# Fitting a nanobody to a bacterial immunity protein

How does a binder cover a surface where charged and hydrophobic groups lie side by side? Burying an aromatic ring is usually favorable, but burying a carboxylate costs it water that a polar partner must replace. Our target, immunity protein 8 of a polymorphic toxin system from Streptosporangiaceae, poses both problems across its strands and loops.

Target sequence: MSSFRWPDLEDGHGVADPAHACELLEMYVGPQSEPGEERFQLTVCTPSALAERLHHHPVLIGRHWLFVPELRPAEVGRWLSDRIAVLEAATWSELAAKIGRIGEWEFEDWLGGPEE

The starting binder is a 126-residue nanobody (VHH): QVQLVESGGGLVQPGGSLRLSCAASGFTKLGFSDYTLGWFRQAPGQGLEAVAAISWNAAHAYYADSVKGRFTISRDNSKNTLYLQMNSLRAEDTAVYYCAAKPFRTSPFDPPTFYWGQGTLVTVSS

Folding the sequences together gives this model.
């Protein structure tokens, strides 16, 4: 099961300019056989917003970014749900490591995270 | 600014138990539940070793193989406190134990950084 939270969009307002946006996204995903979810975080960004930000931050490390031509939160959530749904692994930790290639897993770089 | 303060360390005999606490304070934009928490330790002459980590809501915990079955990590989000219950202690558990917290990002551009406590010494000796 997965759910999404856009921490800077919580006031009920949509994205002001979908063609020029850069937003944090939190994903909550957990094993089907147990209660509880773990957090994964990524940045969802349009090319024009990235270009503007690079004028102020000339080098950015690009892990855990999702690039879209227009930022539409419902479409992003649907795409991520579909992408996560096709991932398979023998254990939750292995599955979380695969999800961690998309969004930064809260346990990344702790006790043998995704890159053991 | 977030501060982490460990307590509960001391001298204990092999086979004994200790409970470490880590009190967190100084939150501004994020709350305690916005942090993944854990314990690291450093024995004399050794590098830093991850001991245990616990999810934001305490539902999931991860342990180093060397402590599985003996140590239990927990958190009380209502008290902003992280715990480590250490049972069946061995001489090789002697180390300075550090509380650590890793926040979720509040900016798309800034990577998260660990916050660290000052450490509490655990000595397991006869």
């Amino acid at each position: 099961m997965s759910s999404f939270r856009w921490p800077d969009l919580e006031d009920g307002h949509g994205v002001a300019d979908p063609a020029h946006a850069c937003e944090l996204l939190e994903m909550y995903v957990g094993p089907q056989s147990e209660p509880g979810e773990e957090r994964f975080q990524l940045t969802v960004c349009t090319p024009s917003a990235l270009a503007e930000r690079l004028h102020h931050h000339p080098v950015l490390i690009g892990r855990h970014w999702l690039f879209v031509p227009e930022l539409r939160p419902a479409e992003v959530g649907r795409w991520l749900s579909d992408r996560i749904a096709v991932l398979e692994a023998a254990t939750w930790s292995e599955l979380a490591a695969k999800i961690g290639r998309i969004g930064e897993w809260e346990f990344e770089d702790w006790l043998g995270g995704p890159e053991e | 600014q977030v501060q982490l303060v460990e307590s509960g360390g001391g001298l204990v005999q092999p086979g004994g138990s200790l409970r470490l606490s880590c009190a967190a304070s100084g939150f501004t934009k994020l709350g305690f539940s916005d942090y993944t928490l854990g314990w690291f330790r450093q024995a004399p002459g050794q590098g830093l070793e991850a001991v245990a980590a616990i999810s934001w809501n305490a539902a999931h915990a991860y342990y180093a193989d060397s402590v599985k079955g003996r140590f239990t990590i927990s958190r009380d989000n209502s008290k902003n406190t992280l715990y480590l219950q250490m049972n069946s202690l061995r001489a090789e558990d002697t180390a300075v134990y550090y509380c650590a917290a890793k926040p979720f990002r509040t900016s798309p551009f800034d990577p998260p950084t660990f916050y660290w406590g000052q450490g509490t010494l655990v000595t397991v000796s006869s």

Numbering is sequential along each chain rather than by an antibody scheme. All structures are computed, and each outcome comes from comparing predicted interfaces, not from measurement. Every trial edits the best design so far, called the reference.

## Trial 1: A100W+P108N

In the binder's third recognition loop, CDR3, Ala100 touches target Trp110. Binder Pro108 rests on target Cys22, Leu24 and Thr43, with a backbone hydrogen bond to the last.

For this variant, the predicted strength of binding persists, and the reference stays. Trp100 still meets target Trp110, but binder Thr36 and Phe114 lose that ring. Asn108 gives up target Cys22 and the hydrogen bond. The larger residue at 100 may merely displace its neighbors' packing.

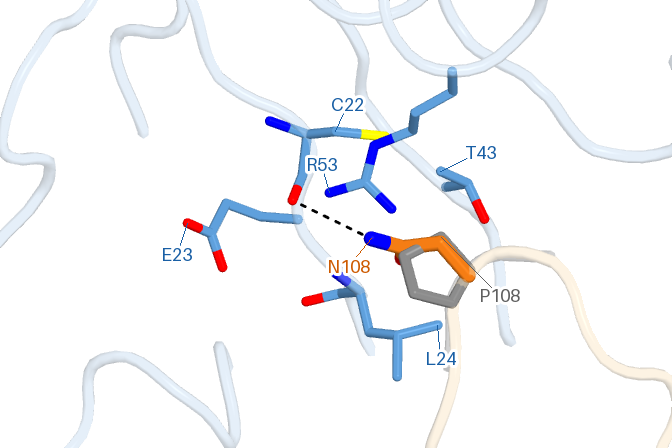
P108N, with the old side chain gray and the new one orange, beside target Cys22, Leu24 and Thr43 in blue. These views use one predicted model apiece and draw its polar contacts as dashes; some don't hold up in repeat predictions, and the text doesn't count them.

## Trial 2: T106V

Thr106 in CDR3 only grazes target Leu24.

With T106V, the modelled binder performs like the reference, which stands. Valine brushes target Asp8 and Leu24, probably too lightly for the exchange of hydroxyl for methyl to matter.

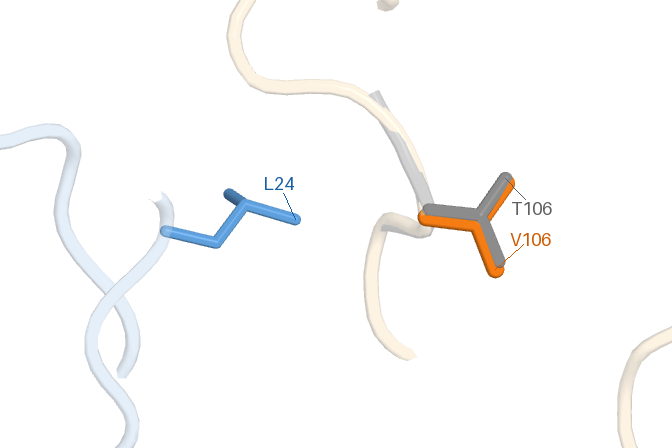
T106V beside target Leu24.

## Trial 3: Y62M+A100I

Tyr62 in CDR2 hydrogen-bonds to target Glu38 and lies against Trp105, Phe107 and Leu111. Binder Ala100 touches target Trp110.

The predicted outcome for engagement is no change, so neither edit is kept. Met62 retains the three hydrophobic partners but loses target Glu38, while Ile100 keeps target Trp110 and framework Phe40 gains target Gly113. The hydrogen bond seems dispensable in this combination.

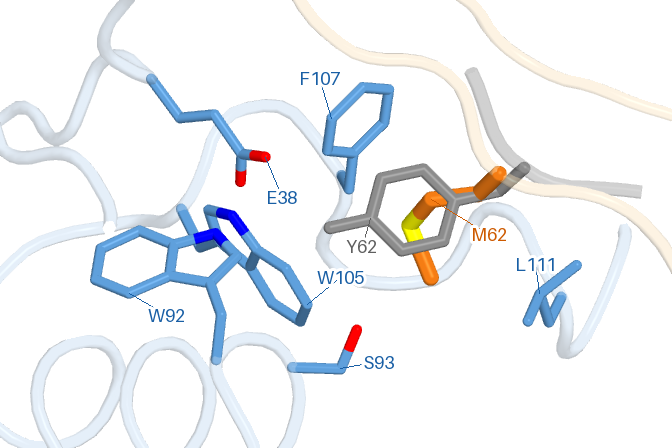
Y62M among target Glu38, Trp105, Phe107 and Leu111.

## Trial 4: W56L

Trp56 in CDR2 leans on target Tyr28 and Arg39. It hydrogen-bonds to the backbone of target Glu37 and, through its own backbone, to target Glu106.

Calculations indicate that W56L is neutral toward complex formation, and the reference stays. Leucine keeps only the Arg39 contact and the Glu106 bond, suggesting that the large indole is not essential.

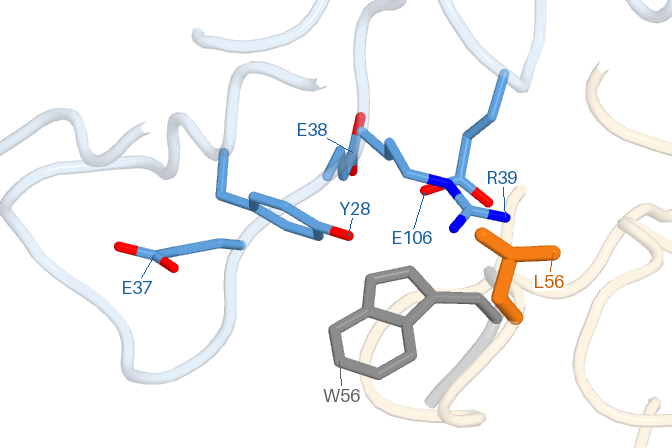
W56L near target Tyr28, Glu37, Arg39 and Glu106.

## Trial 5: T36Y

Thr36 in CDR1 hydrogen-bonds to target Glu106 and nestles against Phe107 and Trp110.

In this model, T36Y appears to leave the nanobody worse at binding, and it is dropped. Tyrosine touches Glu106 but loses the bond and both aromatic partners, and binder Pro108 loses target Cys22. The ring probably carries its hydroxyl too far for a space that fits threonine.

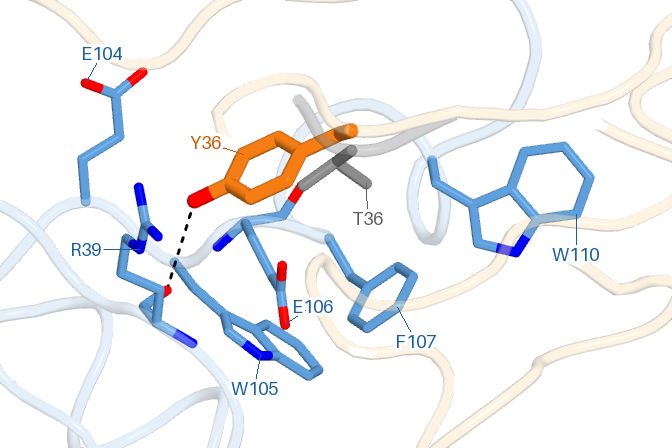
T36Y beside target Glu106, Phe107 and Trp110.

## Trial 6: W56M+R105L

Binder Trp56 contacts target Tyr28, Glu37, Arg39 and Glu106. Arg105 in CDR3 lies on target Leu24, its backbone hydrogen-bonded to Gln41.

The pair hurts predicted binding and is discarded. Met56 keeps only target Arg39, Leu105 stays on target Gln41 but leaves Leu24, and binder Pro108 loses its bond to target Thr43. Since leucine is tolerated at 56, removing the arginine is a plausible cause, but neither edit is tested alone.

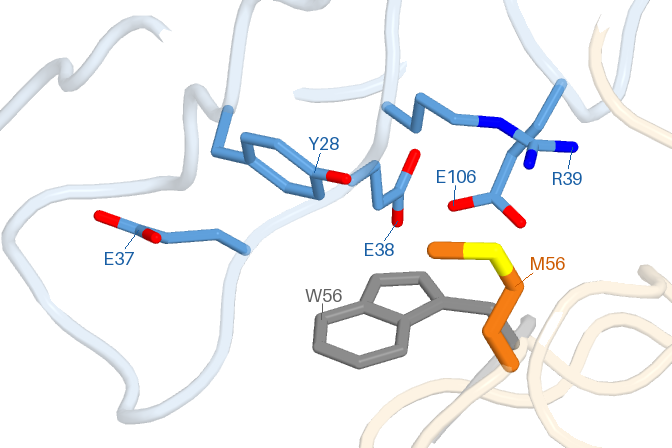
W56M near target Tyr28, Glu37, Arg39 and Glu106.

## Trial 7: I54V+F104H

Ile54 in CDR2 skims target Phe107. Phe104 in CDR3 sits among target Glu26, Arg39, Gln41 and Glu106.

For this variant, computed binding strength holds about level, and the reference is retained. Val54 remains peripheral. His104 keeps target Arg39 and hydrogen-bonds to Glu26, which may offset its reduced packing.

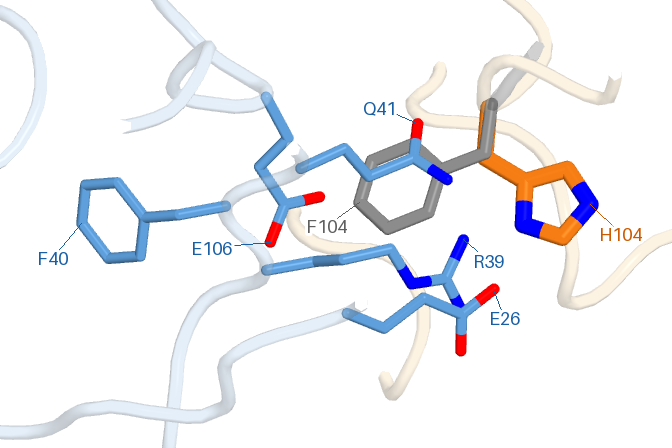
F104H among target Glu26, Arg39, Gln41 and Glu106.

## Trial 8: S55Y

Ser55 in CDR2 sits against target Phe107.

With S55Y, the modelled binder falls far below the reference, and the edit is rejected. No reliable arrangement of the complex emerges, so new contacts cannot be assigned. One possible reason is that tyrosine needs more room than this position offers.

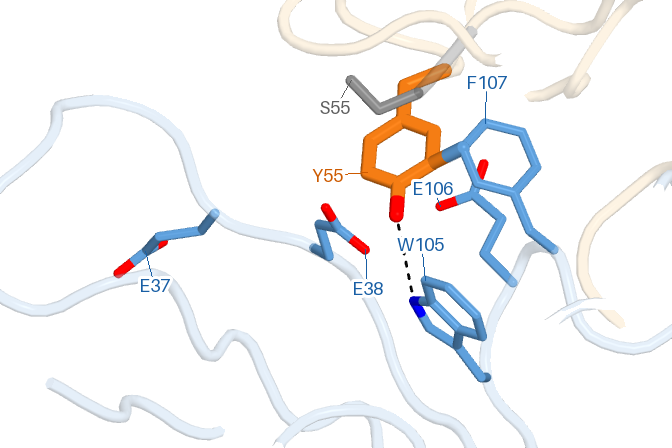
S55Y with target Glu37, Glu38, Glu106 and Phe107.

## Trial 9: H60R

His60 in CDR2 touches target Pro31, Gly36 and Glu38, and hydrogen-bonds to Glu38 and the Pro35 backbone.

The predicted outcome for engagement is an improvement, and H60R enters the reference. Arginine keeps those partners, reaches target Phe107 and forms salt bridges with Glu34 and Glu38, although binder Trp56 loses its backbone bond to target Glu106. A longer, reliably positive side chain likely suits this acidic patch better than histidine, which is mostly neutral.

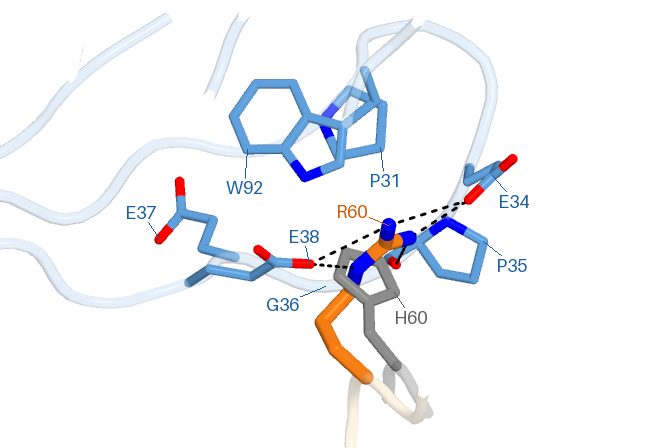
H60R beside target Pro31, Glu34, Pro35 and Glu38.

## Trial 10: W56Y

Binder Trp56 now rests on target Tyr28 and Arg39 without its earlier hydrogen bonds.

Calculations indicate that W56Y favors complex formation, and it is carried forward. Tyrosine keeps both partners, while binder Phe104 gains target Phe40. A smaller aromatic ring may let the neighboring loops settle better, though the contacts at 56 do not themselves explain the gain.

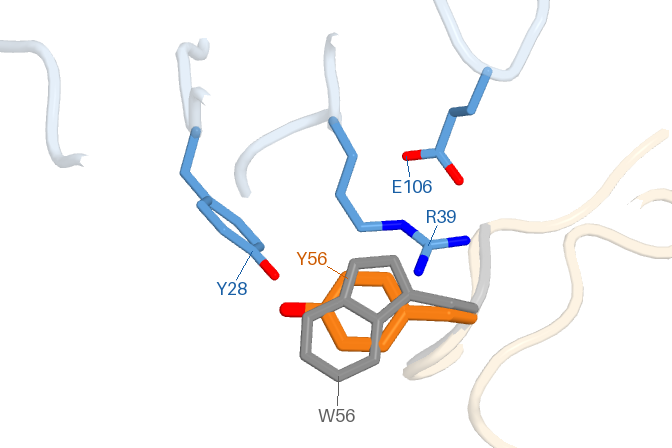
W56Y near target Tyr28, Arg39 and Glu106.

## Trial 11: S107T+P111R

In CDR3, Ser107 grazes target Leu24, and Pro111 has no lasting contact with the target.

In this model, the pair appears to leave the nanobody better at binding, and both edits join the reference. Thr107 still grazes target Leu24, Arg111 brushes target Ile61 and Arg63, and binder Pro108 gains target Glu23. Such light contacts explain little. The loop may sit differently, but neither edit can be credited alone.

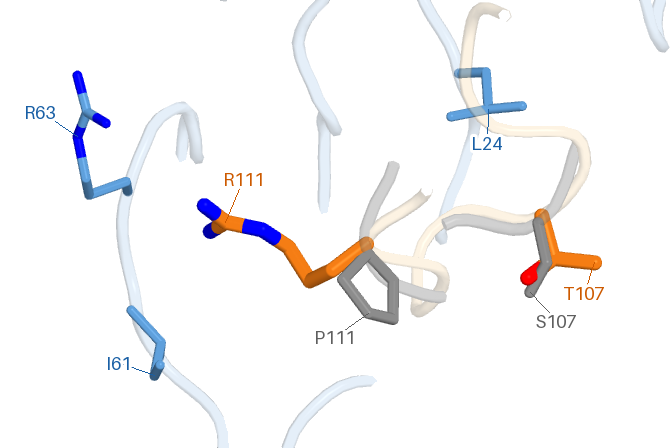
S107T+P111R near target Leu24, Ile61 and Arg63.

## Trial 12: F104L+P112S

Binder Phe104 contacts target Glu26, Arg39, Phe40, Gln41 and Glu106. Pro112, also in CDR3, has no consistent partner.

These edits hurt predicted binding and are set aside. Leu104 reaches only target Arg39 and Gln41, and Ser112 gains no partner. Binder Asp34 loses its backbone bond to target Arg39, and binder Pro108 leaves target Leu24. A flat ring may fit position 104 better, consistent with the tolerated histidine, although removing the proline could also loosen the loop.

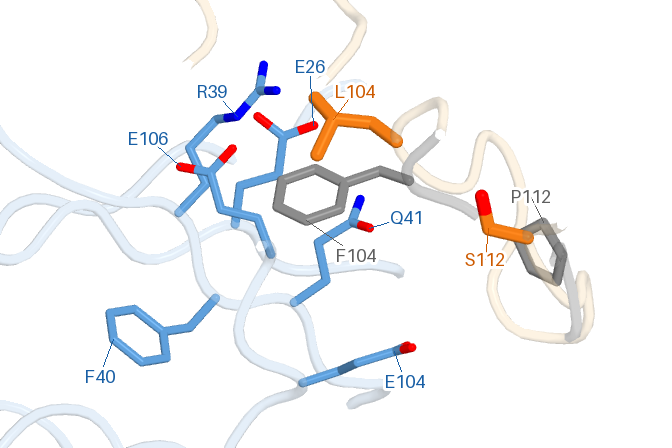
F104L+P112S with target Glu26, Arg39, Gln41 and Glu104.

## Trial 13: F109W

Phe109 in CDR3 lies among target Cys22, Arg53, Leu60 and Trp65.

For the F109W variant, predicted binding strength shrinks, so phenylalanine stays. Tryptophan trades target Cys22 and Trp65 for His57. Contacts shift elsewhere too: binder Arg105, for example, gains a salt bridge to target Glu26 but loses hydrogen bonds to Gln41 and Thr43. The wider ring seems to fit poorly and shift the loop.

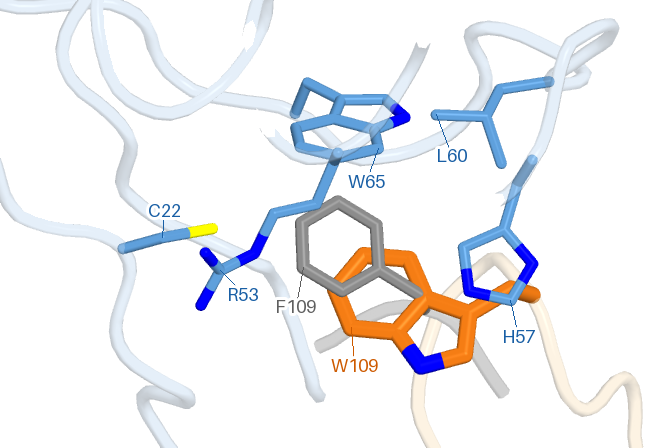
F109W among target Cys22, Arg53, His57, Leu60 and Trp65.

## Trial 14: F109Y+F114I

Binder Phe109 touches target Cys22, Arg53, Leu60 and Trp65. Further along CDR3, Phe114 covers target Asp109 and Trp110.

With both edits, the modelled binder performs like the reference, which stands. Tyr109 loses only target Leu60, and Ile114 keeps only target Trp110. Binder Lys102 exchanges its salt bridges to target Glu104 and Asp109 for contact with Trp110, and binder Tyr62 leaves target Trp105. A single six-membered ring apparently still fits at 109.

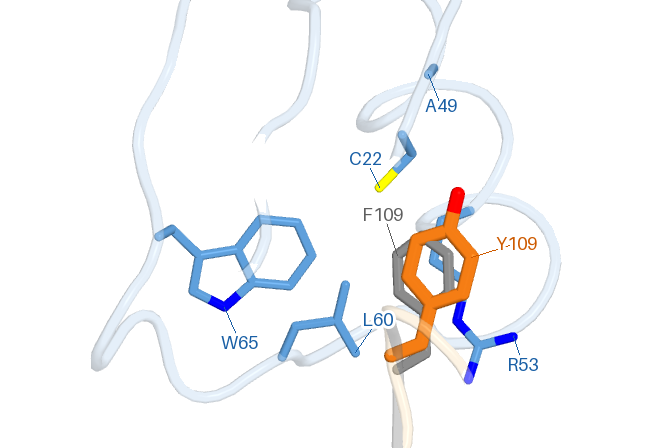
F109Y among target Cys22, Arg53, Leu60 and Trp65.

## Trial 15: S55Y

In the current reference, binder Ser55 still touches target Phe107, now with Tyr56 and Arg60 in its own loop.

The predicted outcome for engagement is a large loss, and serine stays. Tyr55 contacts target Arg39, Glu106 and Phe107 and hydrogen-bonds to the Glu37 backbone. However, binder Asp34 loses its bond to target Arg39, binder Tyr56 leaves target Tyr28, and binder Arg60 leaves target Pro31. Together with trial 8, this suggests that the bulky ring pushes its neighbors out of place.

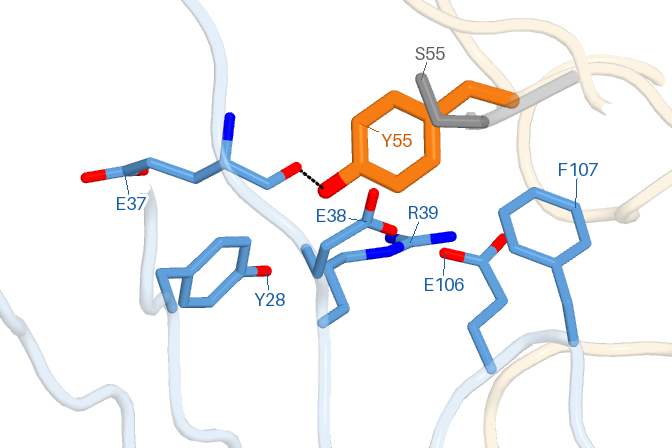
S55Y among target Tyr28, Glu37, Arg39, Glu106 and Phe107.

## What this target wants from a binder

The best design carries W56Y+H60R+S107T+P111R. It is predicted to bind far better than the starting nanobody, with a confidently modelled interface.

Final sequence: QVQLVESGGGLVQPGGSLRLSCAASGFTKLGFSDYTLGWFRQAPGQGLEAVAAISYNAARAYYADSVKGRFTISRDNSKNTLYLQMNSLRAEDTAVYYCAAKPFRTTPFDRPTFYWGQGTLVTVSS

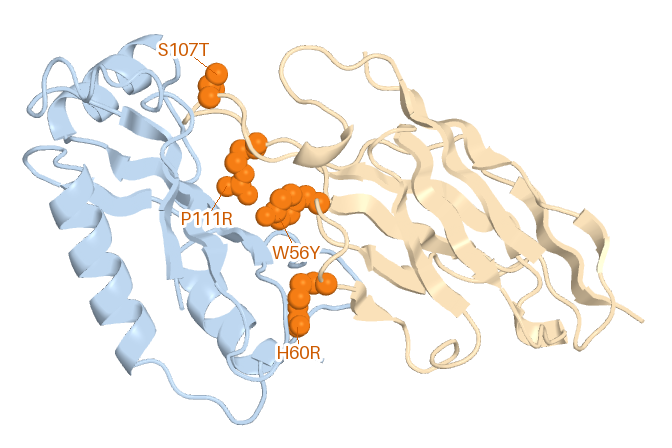
The whole final complex, with the target pale blue, the binder pale orange and side chains that differ from the start as orange spheres.

In CDR2, the predictions favor a long positive side chain at 60, facing target Glu34 and Glu38, and tyrosine over tryptophan at 56, against target Tyr28 and Arg39. The target's hydrophobic Phe107, Trp110 and Leu111 are met by small binder residues (Thr36, Ala50, Ala53, Ser55 and Ala100) together with aromatic ones (Phe40, Tyr62 and Phe114).

In CDR3, they favor keeping a flat ring at 104, arginine at 105 and a single aromatic ring at 109, which with Pro108 cover the target's strands. The evidence for 104 and 105 comes from paired edits, and Thr107 and Arg111 are supported only together. Binder positions 54, 62, 100, 106, 108 and 114 tolerate the variants tried, without predicted gain.

The predictions argue against tyrosine at 36, tryptophan at 109 and, above all, tyrosine at 55. At these positions, extra bulk appears to cost more in existing contacts than it earns in new ones.